# Designing a nanobody against a bacterial glutaredoxin domain

The target is a glutaredoxin domain-containing protein from Bacteria candidate phyla: MPKVKRYLIYSTPACVYCRLLKQWLGKSGIAFEEVNVAADPIRGQEMIQRTGQMGVPVSIITFADGREEIVLGFNQAQLKDLLGLGT

The starting nanobody is: EVQLVESGGGVVQPGRSLRLSCAASGFTISNYLMHWVRQAPGKGLEWIGNIDSDGTTDYNPSLKSLVTISRDDSTNTLYLQMNSLRAEDTAIYYCAKVEITEGDEDVEKVTYYWGKGTLVTVSS

Co-folded model of the target and the binder:
């Protein structure tokens, strides 16, 4: 069963759903890295080019087997499924 | 329509100073976080700094002693002052606006508007 190798969040400081996602990940014991896309327009533009999405939060999850998954918004059901967490 | 037009680039000798302008239209520049970014030939984009709506500036630590960002709200224009120019400062310089709005369910929308750029060549 592949483990999460890297969890990256694109966010802004004022983003409510970004804060909720980070709280949920913390309670789930999942470490993450964060990019503030208001302060870093280069990384923000990369997010848009890579995902086609202009909305935050965007999660990029890299697993130990090299697989990469992109999750748009705070989608708990999708995240639970991808991360192997219960209902 | 949001537009950003950079100007003031050109050929300049090492050690000299240069001020770049970014004329904004379609929005009020003082209401948004505004950035300067550059791209040297054959290199990736490099963030220079920003100015927030309250006038607070933040800079790339490697450039902080050489650059100053300001704006003139009466002319809706953003400025980049560069001092002690070096050959490695040769680049296309861009200004950018970051707009944050309400998105659909569970998201905030982030939109970037980029200028066309102005070329600065530092050559002896």
């Amino acid at each position: 069963m592949p483990k999460v190798k890297r969890y990256l969040i694109y966010s802004t400081p004022a983003c409510v759903y970004c804060r909720l996602l980070k709280q949920w990940l913390g309670k789930s014991g999942i470490a993450f890295e964060e990019v503030n896309v208001a302060a870093d327009p280069i990384r923000g533009q990369e997010m848009i080019q890579r995902t086609g999405q202009m909305g935050v939060p965007v999660s990029i999850i890299t697993f130990a087997d090299g697989r990469e998954e992109i999750v748009l918004g705070f989608n708990q059901a999708q995240l639970k499924d991808l991360l192997g967490l219960g209902t | 329509e949001v537009q950003l037009v950079e100007s003031g680039g050109g050929v300049v000798q090492p050690g000299r100073s240069l001020r770049l302008s970014c004329a904004a239209s379609g929005f009020t520049i003082s209401n948004y976080l505004m950035h300067w970014v550059r791209q040297a030939p054959g290199k990736g984009l490099e963030w220079i700094g920003n100015i927030d709506s309250d006038g607070t500036t933040d800079y790339n630590p490697s450039l902080k002693s050489l650059v100053t960002i300001s704006r003139d709200d009466s002319t809706n224009t953003l400025y980049l002052q560069m001092n002690s120019l070096r050959a490695e400062d040769t680049a296309i310089y861009y200004c950018a606006k970051v707009e944050i709005t309400e998105g659909d369910e569970d998201v905030e929308k982030v939109t970037y508007y980029w200028g066309k750029g102005t070329l600065v060549t530092v050559s002896s």

The site combines the target's helical residues 16–18 and the helix face from Pro41 to Ile48 with loops around Thr12–Cys15, Val37–Asp40 and Met54–Pro57. Numbering runs sequentially along each chain, with no antibody scheme applied.

All structures and binding effects here come from a computer model rather than from experiment. Each round makes substitutions in the baseline, the best nanobody so far, and is compared with it.

## 1. Leu33→Ala and Asp54→Tyr

Binder Leu33 in CDR1 rests against target Ala38, while Asp54 in CDR2 has no lasting contact. What do Leu33→Ala and Asp54→Tyr do together?

Result: Computed binding goes down, and the starting design remains the baseline. Neither new residue holds a contact. Binder His35 loses its hydrogen bond to the target's Ala38 backbone, Ile100 shifts from target Thr12 to Ala38, and Val110 leaves target Val56. Either substitution could be responsible.

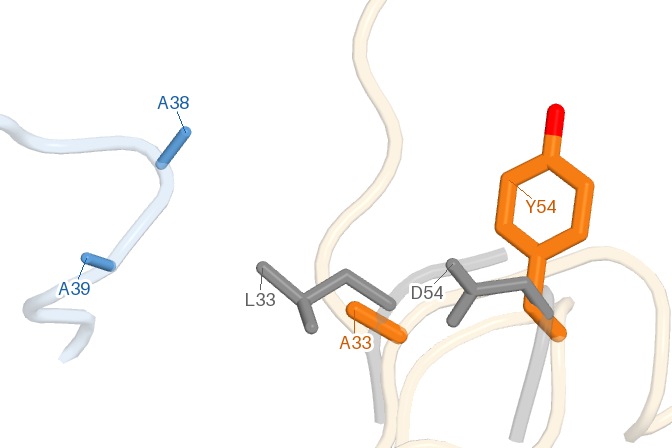
Leu33→Ala and Asp54→Tyr are shown with old side chains in gray, new ones in orange, and target Ala38 and Ala39 in blue. Throughout, dashed lines are the polar contacts of just the one model drawn; the text follows the consensus of the predictions, so the two can differ.

## 2. Val107→Thr

In CDR3, binder Val107 lies against target Gly55 and Val56. How does Val107→Thr fare?

Result: It is predicted to stabilize the complex and joins the baseline. Thr107 keeps both contacts and also reaches target Leu72. Threonine has valine's branched shape with a hydroxyl replacing one methyl, so it probably preserves the fit while suiting a partly exposed position.

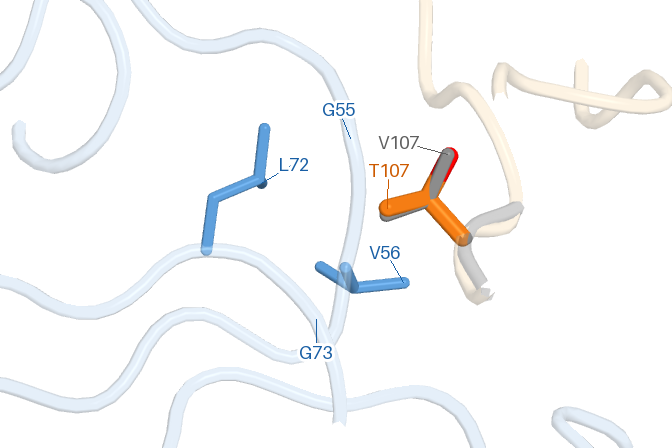
Val107→Thr appears beside target Gly55, Val56, Leu72 and Gly73.

## 3. Asp106→Val and Val110→Leu

Binder Asp106 touches target Tyr17. Val110, also in CDR3, sits against target Val37 and Val56 and shares a backbone hydrogen bond with Met54. What follows from Asp106→Val with Val110→Leu?

Result: Computed binding drops sharply, so both are discarded. Val106 leaves Tyr17 for target Gly73 and a backbone bond with Phe74, while Leu110 adds target Thr12 to the old contacts. Binder Glu105 and Glu108 gain hydrogen bonds to target Tyr17 and Val16, respectively. The extra contacts may reflect a distorted loop.

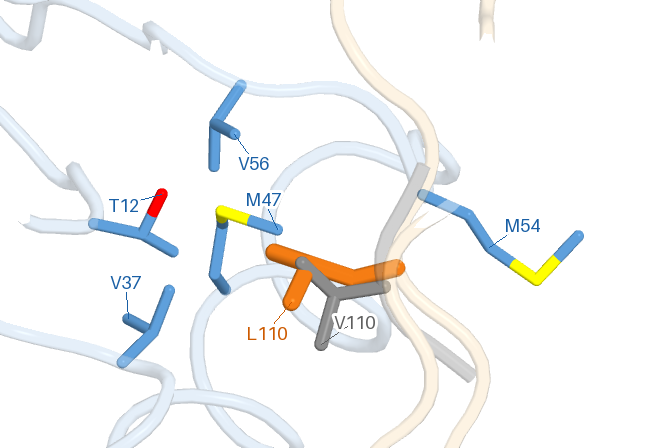
Val110→Leu is drawn among target Thr12, Val37, Met47, Met54 and Val56.

## 4. Asp106→Tyr and Glu108→Phe

Binder Asp106 meets target Tyr17, while Glu108 hydrogen-bonds to target Thr12, touches Cys15 and pairs backbones with Val56. What happens with Asp106→Tyr and Glu108→Phe?

Result: Computed binding is about the same, and the baseline stands. Both rings contact target Tyr17. Phe108 gives up the Thr12 bond but keeps the Cys15 contact and the backbone pairing, so aromatic packing may offset the lost polar interaction.

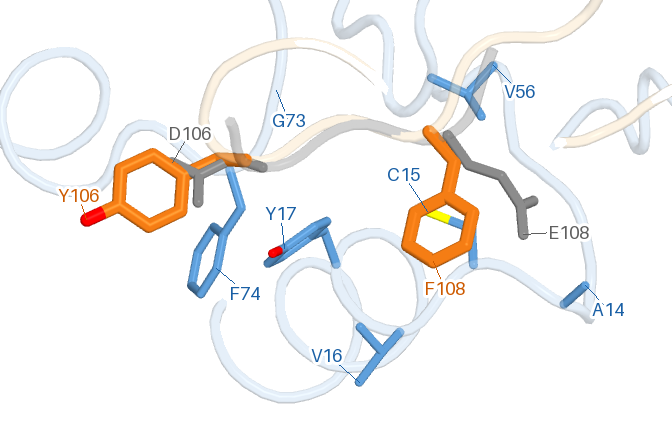
Asp106→Tyr and Glu108→Phe are shown near target Cys15, Tyr17 and Val56.

## 5. Lys109→Leu and Thr111→Asn

In CDR3, binder Lys109 leans on target Met54, which Thr111 only grazes. What is the effect of Lys109→Leu plus Thr111→Asn?

Result: The pair is expected to hurt and is dropped. Leu109 and Asn111 meet Met54 much as their predecessors do, so the contacts leave the decline unexplained.

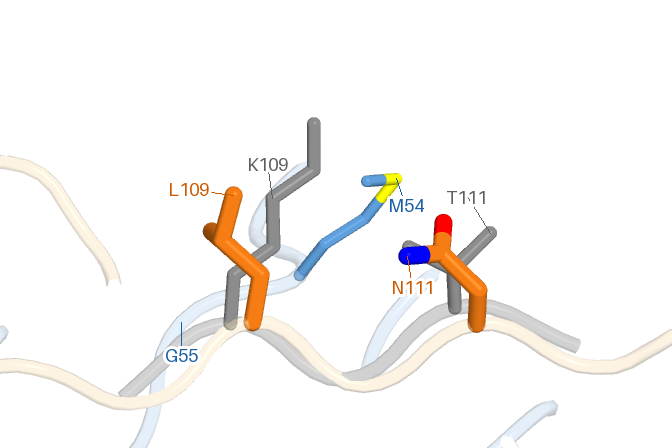
Lys109→Leu and Thr111→Asn appear with target Met54 and Gly55.

## 6. Thr111→Tyr

Binder Thr111 makes only glancing contact with target Met54. What does the larger side chain of Thr111→Tyr do?

Result: It is expected to make little difference and is not kept. Tyr111 lies more fully against Met54. Binder Glu108 gains target Ala14 and Tyr112 gains target Gln45, but Val110 loses target Val56. These shifts may cancel or simply matter little.

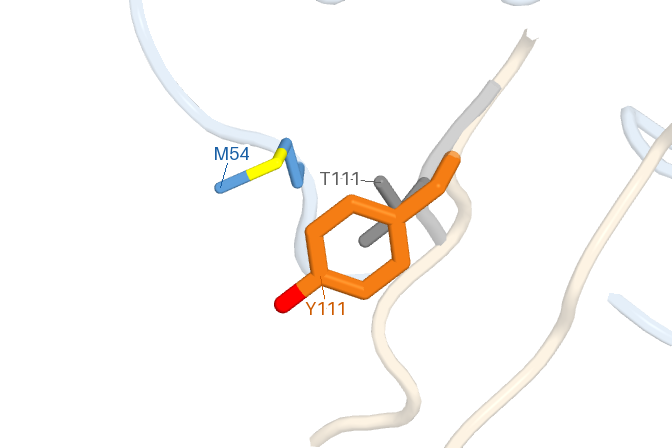
Thr111→Tyr is drawn next to target Met54.

## 7. Ile100→Ala and Thr107→Ala

Binder Ile100 in CDR3 touches target Thr12, and Thr107 covers target Gly55, Val56 and Leu72. How does the design respond to Ile100→Ala and Thr107→Ala?

Result: They are predicted to destabilize the complex severely and are rejected. The nanobody cannot be placed reliably, so its new contacts are unknown. Trimming both branched side chains plausibly removes support for CDR3.

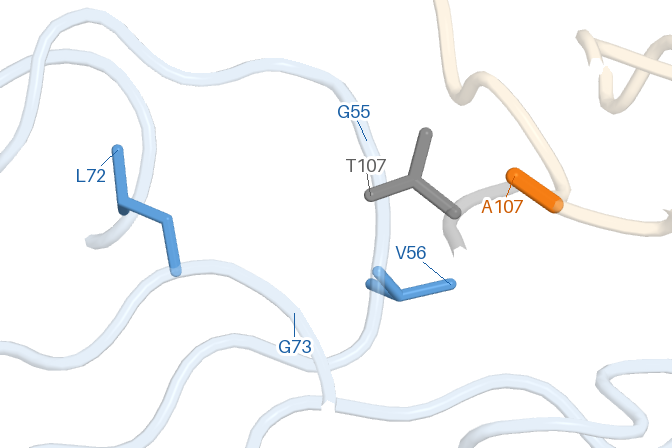
Thr107→Ala is shown with target Gly55, Val56, Leu72 and Gly73.

## 8. Asp106→Val

Binder Asp106 sits against target Tyr17. What does Asp106→Val do on its own?

Result: Computed binding goes down, so aspartate stays. As in round 3, Val106 moves to target Gly73 and bonds with the Phe74 backbone, while the backbone of binder Glu105 bonds to target Tyr17. A branched residue here seems to favor a less suitable loop shape. The steeper fall in round 3 suggests that Leu110 adds a cost there.

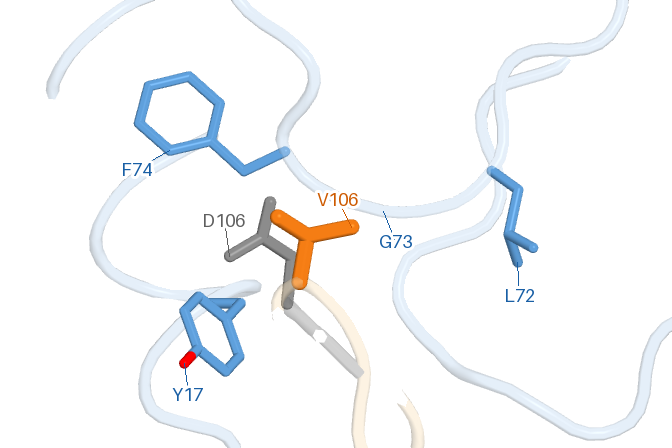
Asp106→Val appears among target Tyr17, Leu72, Gly73 and Phe74.

## 9. Asn50→Lys and Glu108→Ile

Binder Asn50 in CDR2 brushes target Ala39, and Glu108 engages target Thr12, Cys15 and Val56. Where do Asn50→Lys and Glu108→Ile lead?

Result: Predicted stability hardly changes, and neither is adopted. Lys50 settles against Ala39. Ile108 loses the Thr12 hydrogen bond but retains Cys15 and the backbone bond with Val56. Together with round 4, this suggests that the backbone at 108 matters more than its charge.

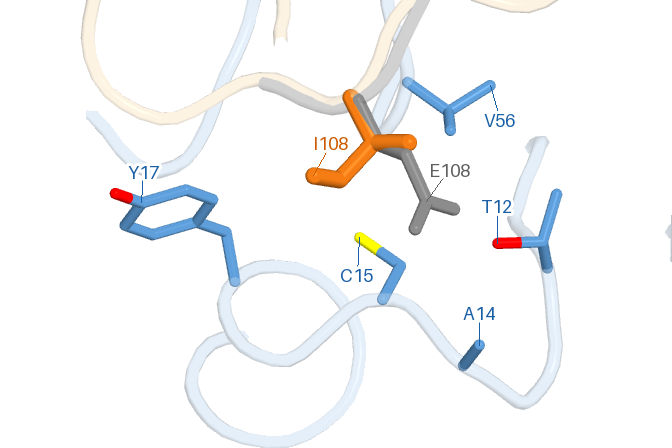
Glu108→Ile is drawn with target Thr12, Ala14, Cys15, Tyr17 and Val56.

## 10. Thr107→Ala and Val110→Ile

Binder Thr107 contacts target Gly55, Val56 and Leu72, while Val110 meets target Val37, Val56 and the Met54 backbone. What comes of Thr107→Ala with Val110→Ile?

Result: The combination is expected to hurt, leaving the baseline in place. Ala107 only skims Val56. Ile110 keeps target Val37 and the Met54 bond but trades Val56 for Thr12. Thinner packing around Val56 is a plausible cause, and both substitutions could contribute.

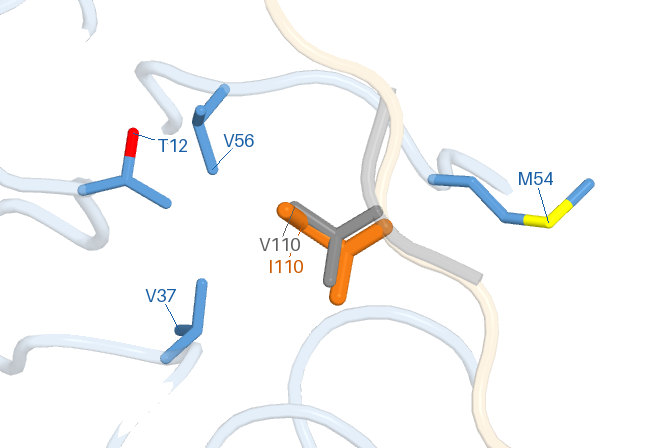
Val110→Ile is shown among target Thr12, Val37, Met54 and Val56.

## 11. Ile100→Met and Asp106→Ile

Binder Ile100 rests on target Thr12, and Asp106 on target Tyr17. How do Ile100→Met and Asp106→Ile fare?

Result: They are predicted to destabilize the complex and are set aside. Met100 still touches Thr12, but Ile106 moves to target Gly73, and the binder's Glu105 backbone bonds to Tyr17. This resembles the rearrangement with Val106, although methionine may share the blame.

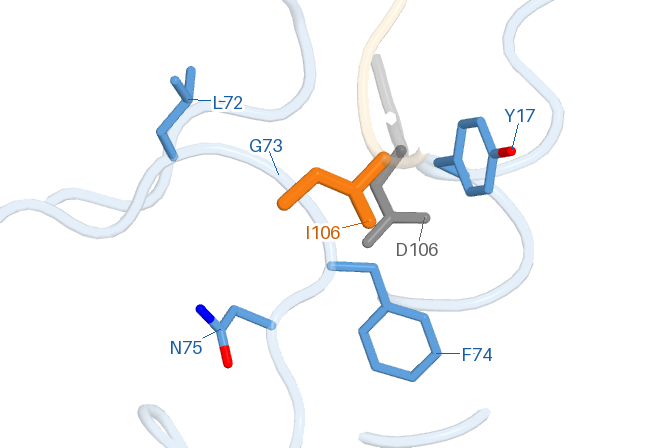
Asp106→Ile appears near target Tyr17, Gly73 and Phe74.

## 12. Asp106→Tyr and Tyr112→Ser

Binder Asp106 touches target Tyr17. Tyr112, late in CDR3, hydrogen-bonds to the target's Val37 backbone and lies across Pro41, Gly44 and Ile48. What do Asp106→Tyr and Tyr112→Ser bring?

Result: Computed binding falls steeply, and the baseline holds. No dependable arrangement of the complex emerges. Since Tyr106 is tolerated alongside Phe108 in round 4, suspicion falls on Ser112, which is too short to replace the ring against the helix.

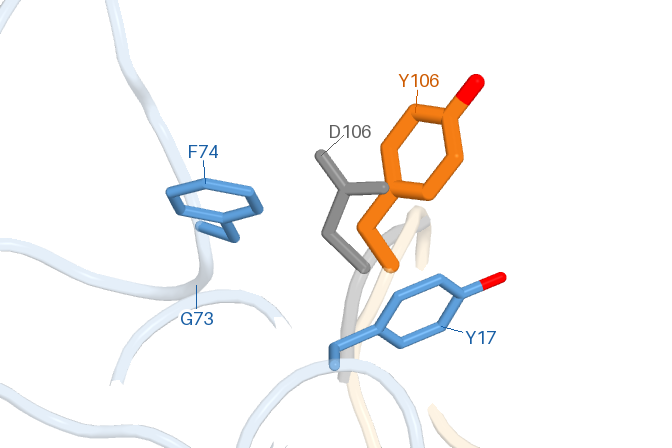
Asp106→Tyr is drawn beside target Tyr17, Gly73 and Phe74.

## 13. His35→Leu and Asn50→Trp

Binder His35 in CDR1 hydrogen-bonds to the target's Ala38 backbone and touches Ala39 and Pro41, while Asn50 just reaches Ala39. What happens with His35→Leu and Asn50→Trp?

Result: The pair is expected to hurt badly and is discarded. The modelled placement is too uncertain to assign contacts. Leucine lacks histidine's flat, polar ring, and tryptophan may crowd the target loop, but the two effects cannot be separated.

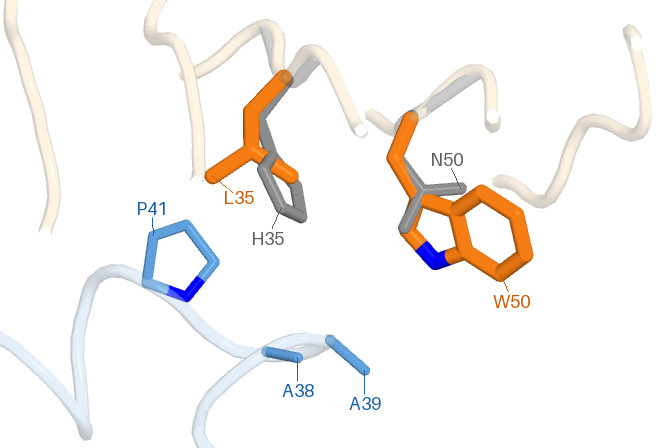
His35→Leu and Asn50→Trp are overlaid on the baseline pose, with target Ala38, Ala39 and Pro41.

## 14. Ile100→Val

Binder Ile100 lies against target Thr12. Does removing one carbon through Ile100→Val matter?

Result: Computed binding goes down, so isoleucine stays. Val100 scarcely reaches Thr12, suggesting that isoleucine's extra length helps fill this space.

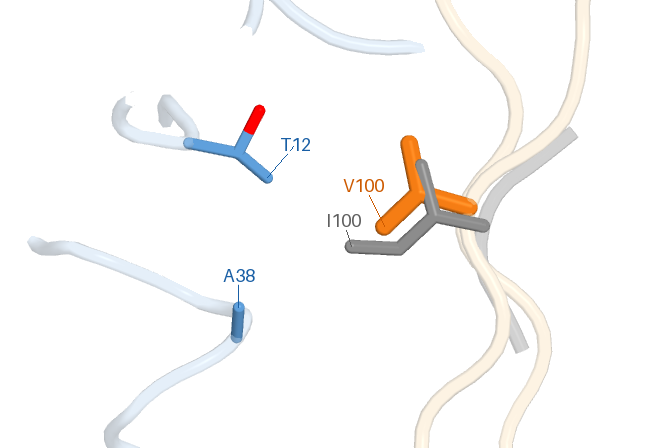
Ile100→Val is shown with target Thr12 and Ala38.

## 15. Glu105→Phe and Asp106→Gly

In CDR3, binder Glu105 has no persistent partner, while Asp106 touches target Tyr17. What is the effect of Glu105→Phe with Asp106→Gly?

Result: Computed binding goes up, and both enter the baseline. Gly106 forms backbone-to-backbone hydrogen bonds with target Val16 and Tyr17, whereas Phe105 merely brushes Tyr17. Binder Glu108 gains target Ala14 and Tyr112 gains target Gln45, while Thr107 loses target Gly55 and Val110 loses target Val56. Glycine's flexibility probably lets the backbone approach the helix, although neither substitution is tested alone.

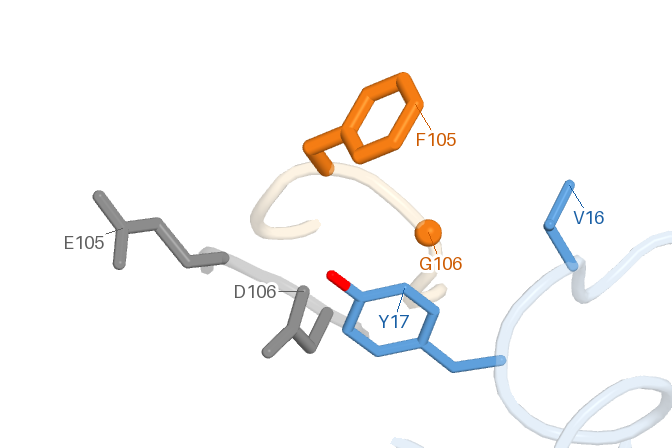
Glu105→Phe and Asp106→Gly appear by target Val16 and Tyr17, with the old binder overlaid on the new pose.

## 16. Phe105→Pro and Gly106→Pro

Binder Phe105 grazes target Tyr17, and Gly106 bonds to the backbone of target Val16 and Tyr17. What follows from Phe105→Pro and Gly106→Pro?

Result: The prolines are predicted to destabilize the complex strongly and are rejected. Both touch Tyr17, and Pro106 also meets target Gly73, but the backbone bonds at 106 vanish. Binder Glu108 loses target Thr12 and Ala14, although Thr107 and Val110 regain target Gly55 and Val56, respectively. Proline is rigid and lacks an amide hydrogen, so the pair likely prevents the previous backbone fit.

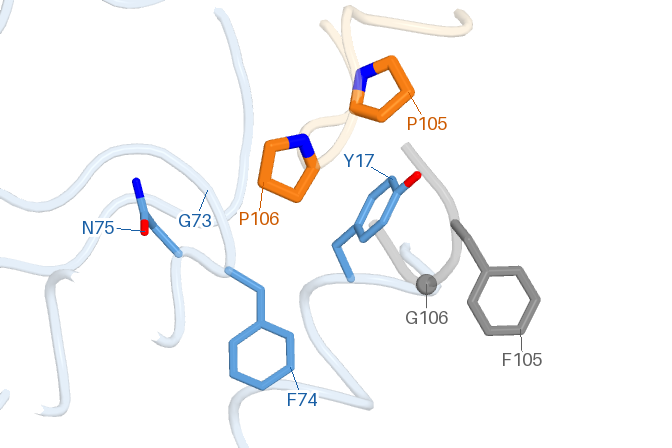
Phe105→Pro and Gly106→Pro appear near target Tyr17 and Gly73, with the old binder overlaid on the new pose.

## 17. Leu33→Ala and Lys109→Ile

Binder Leu33 contacts target Ala38, and Lys109 contacts target Met54. How does the design respond to Leu33→Ala plus Lys109→Ile?

Result: The pair is expected to help and is carried forward. Ile109 keeps the Met54 contact. Ala33 releases Ala38, which binder Ile100 now touches. Binder His35 loses its Ala38 hydrogen bond, and framework Trp47 leaves target Pro41. Isoleucine may suit the nonpolar methionine, but Leu109 and Ala33 each appear in an earlier unfavorable pair, so the credit is uncertain.

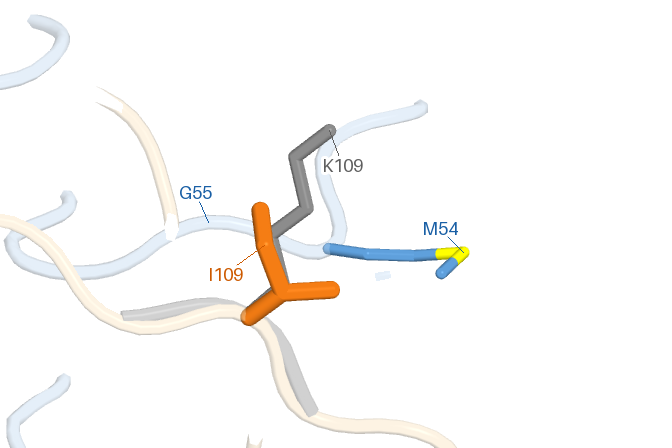
Lys109→Ile is drawn beside target Met54 and Gly55.

## 18. Ile100→Met

Binder Ile100 now rests on target Ala38. What does Ile100→Met do alone?

Result: Computed binding declines, and the baseline is unchanged. Met100 spans target Thr12 and Ala38, but binder Glu108 loses target Ala14 and Cys15. The longer, more flexible side chain may disturb neighboring packing.

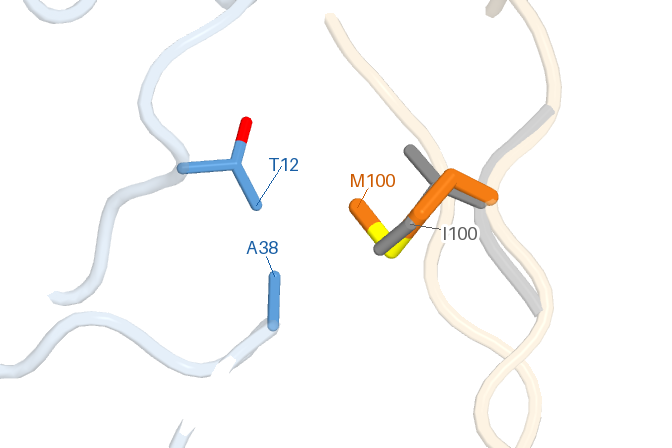
Ile100→Met is shown with target Thr12 and Ala38.

## The final design and its interface

The best design comes from round 17: EVQLVESGGGVVQPGRSLRLSCAASGFTISNYAMHWVRQAPGKGLEWIGNIDSDGTTDYNPSLKSLVTISRDDSTNTLYLQMNSLRAEDTAIYYCAKVEITEGDFGTEIVTYYWGKGTLVTVSS

It carries Leu33→Ala, Glu105→Phe, Asp106→Gly, Val107→Thr and Lys109→Ile. Its computed binding is far better than the starting nanobody's, and its interface is modelled with confidence.

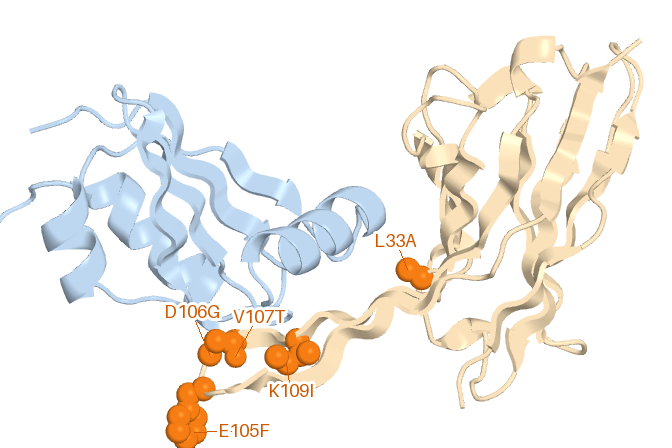
The whole final complex shows the target in pale blue, the binder in pale orange, and side chains that differ from the start as orange spheres.

The predictions favor a CDR3 that grips through its backbone, with binder 106 bonding to target Val16 and Tyr17, 108 to Val56, and 110 to Met54. The preferred binder residues are glycine at 106 alongside phenylalanine at 105, threonine at 107, valine at 110, and isoleucine at 100 and 109, the latter alongside Ala33. Positions 108 and 111 appear more tolerant.

Around the target's Pro41 helix, the predictions favor keeping the rings of binder Tyr112 and His35. The binder's framework adds support that no round probes: Val37 and Leu45 meet target Ile42, and Trp114 meets target Pro41 and Gln45.

The predictions argue against valine or methionine at binder 100 and valine at 106. On the weaker evidence of paired substitutions, they also discourage isoleucine at 106, prolines at 105 and 106, alanine at 107, larger residues at 110, serine at 112, and Leu35 with Trp50. Extra contacts appear to be worth little when they disturb the fit of the CDR3 backbone.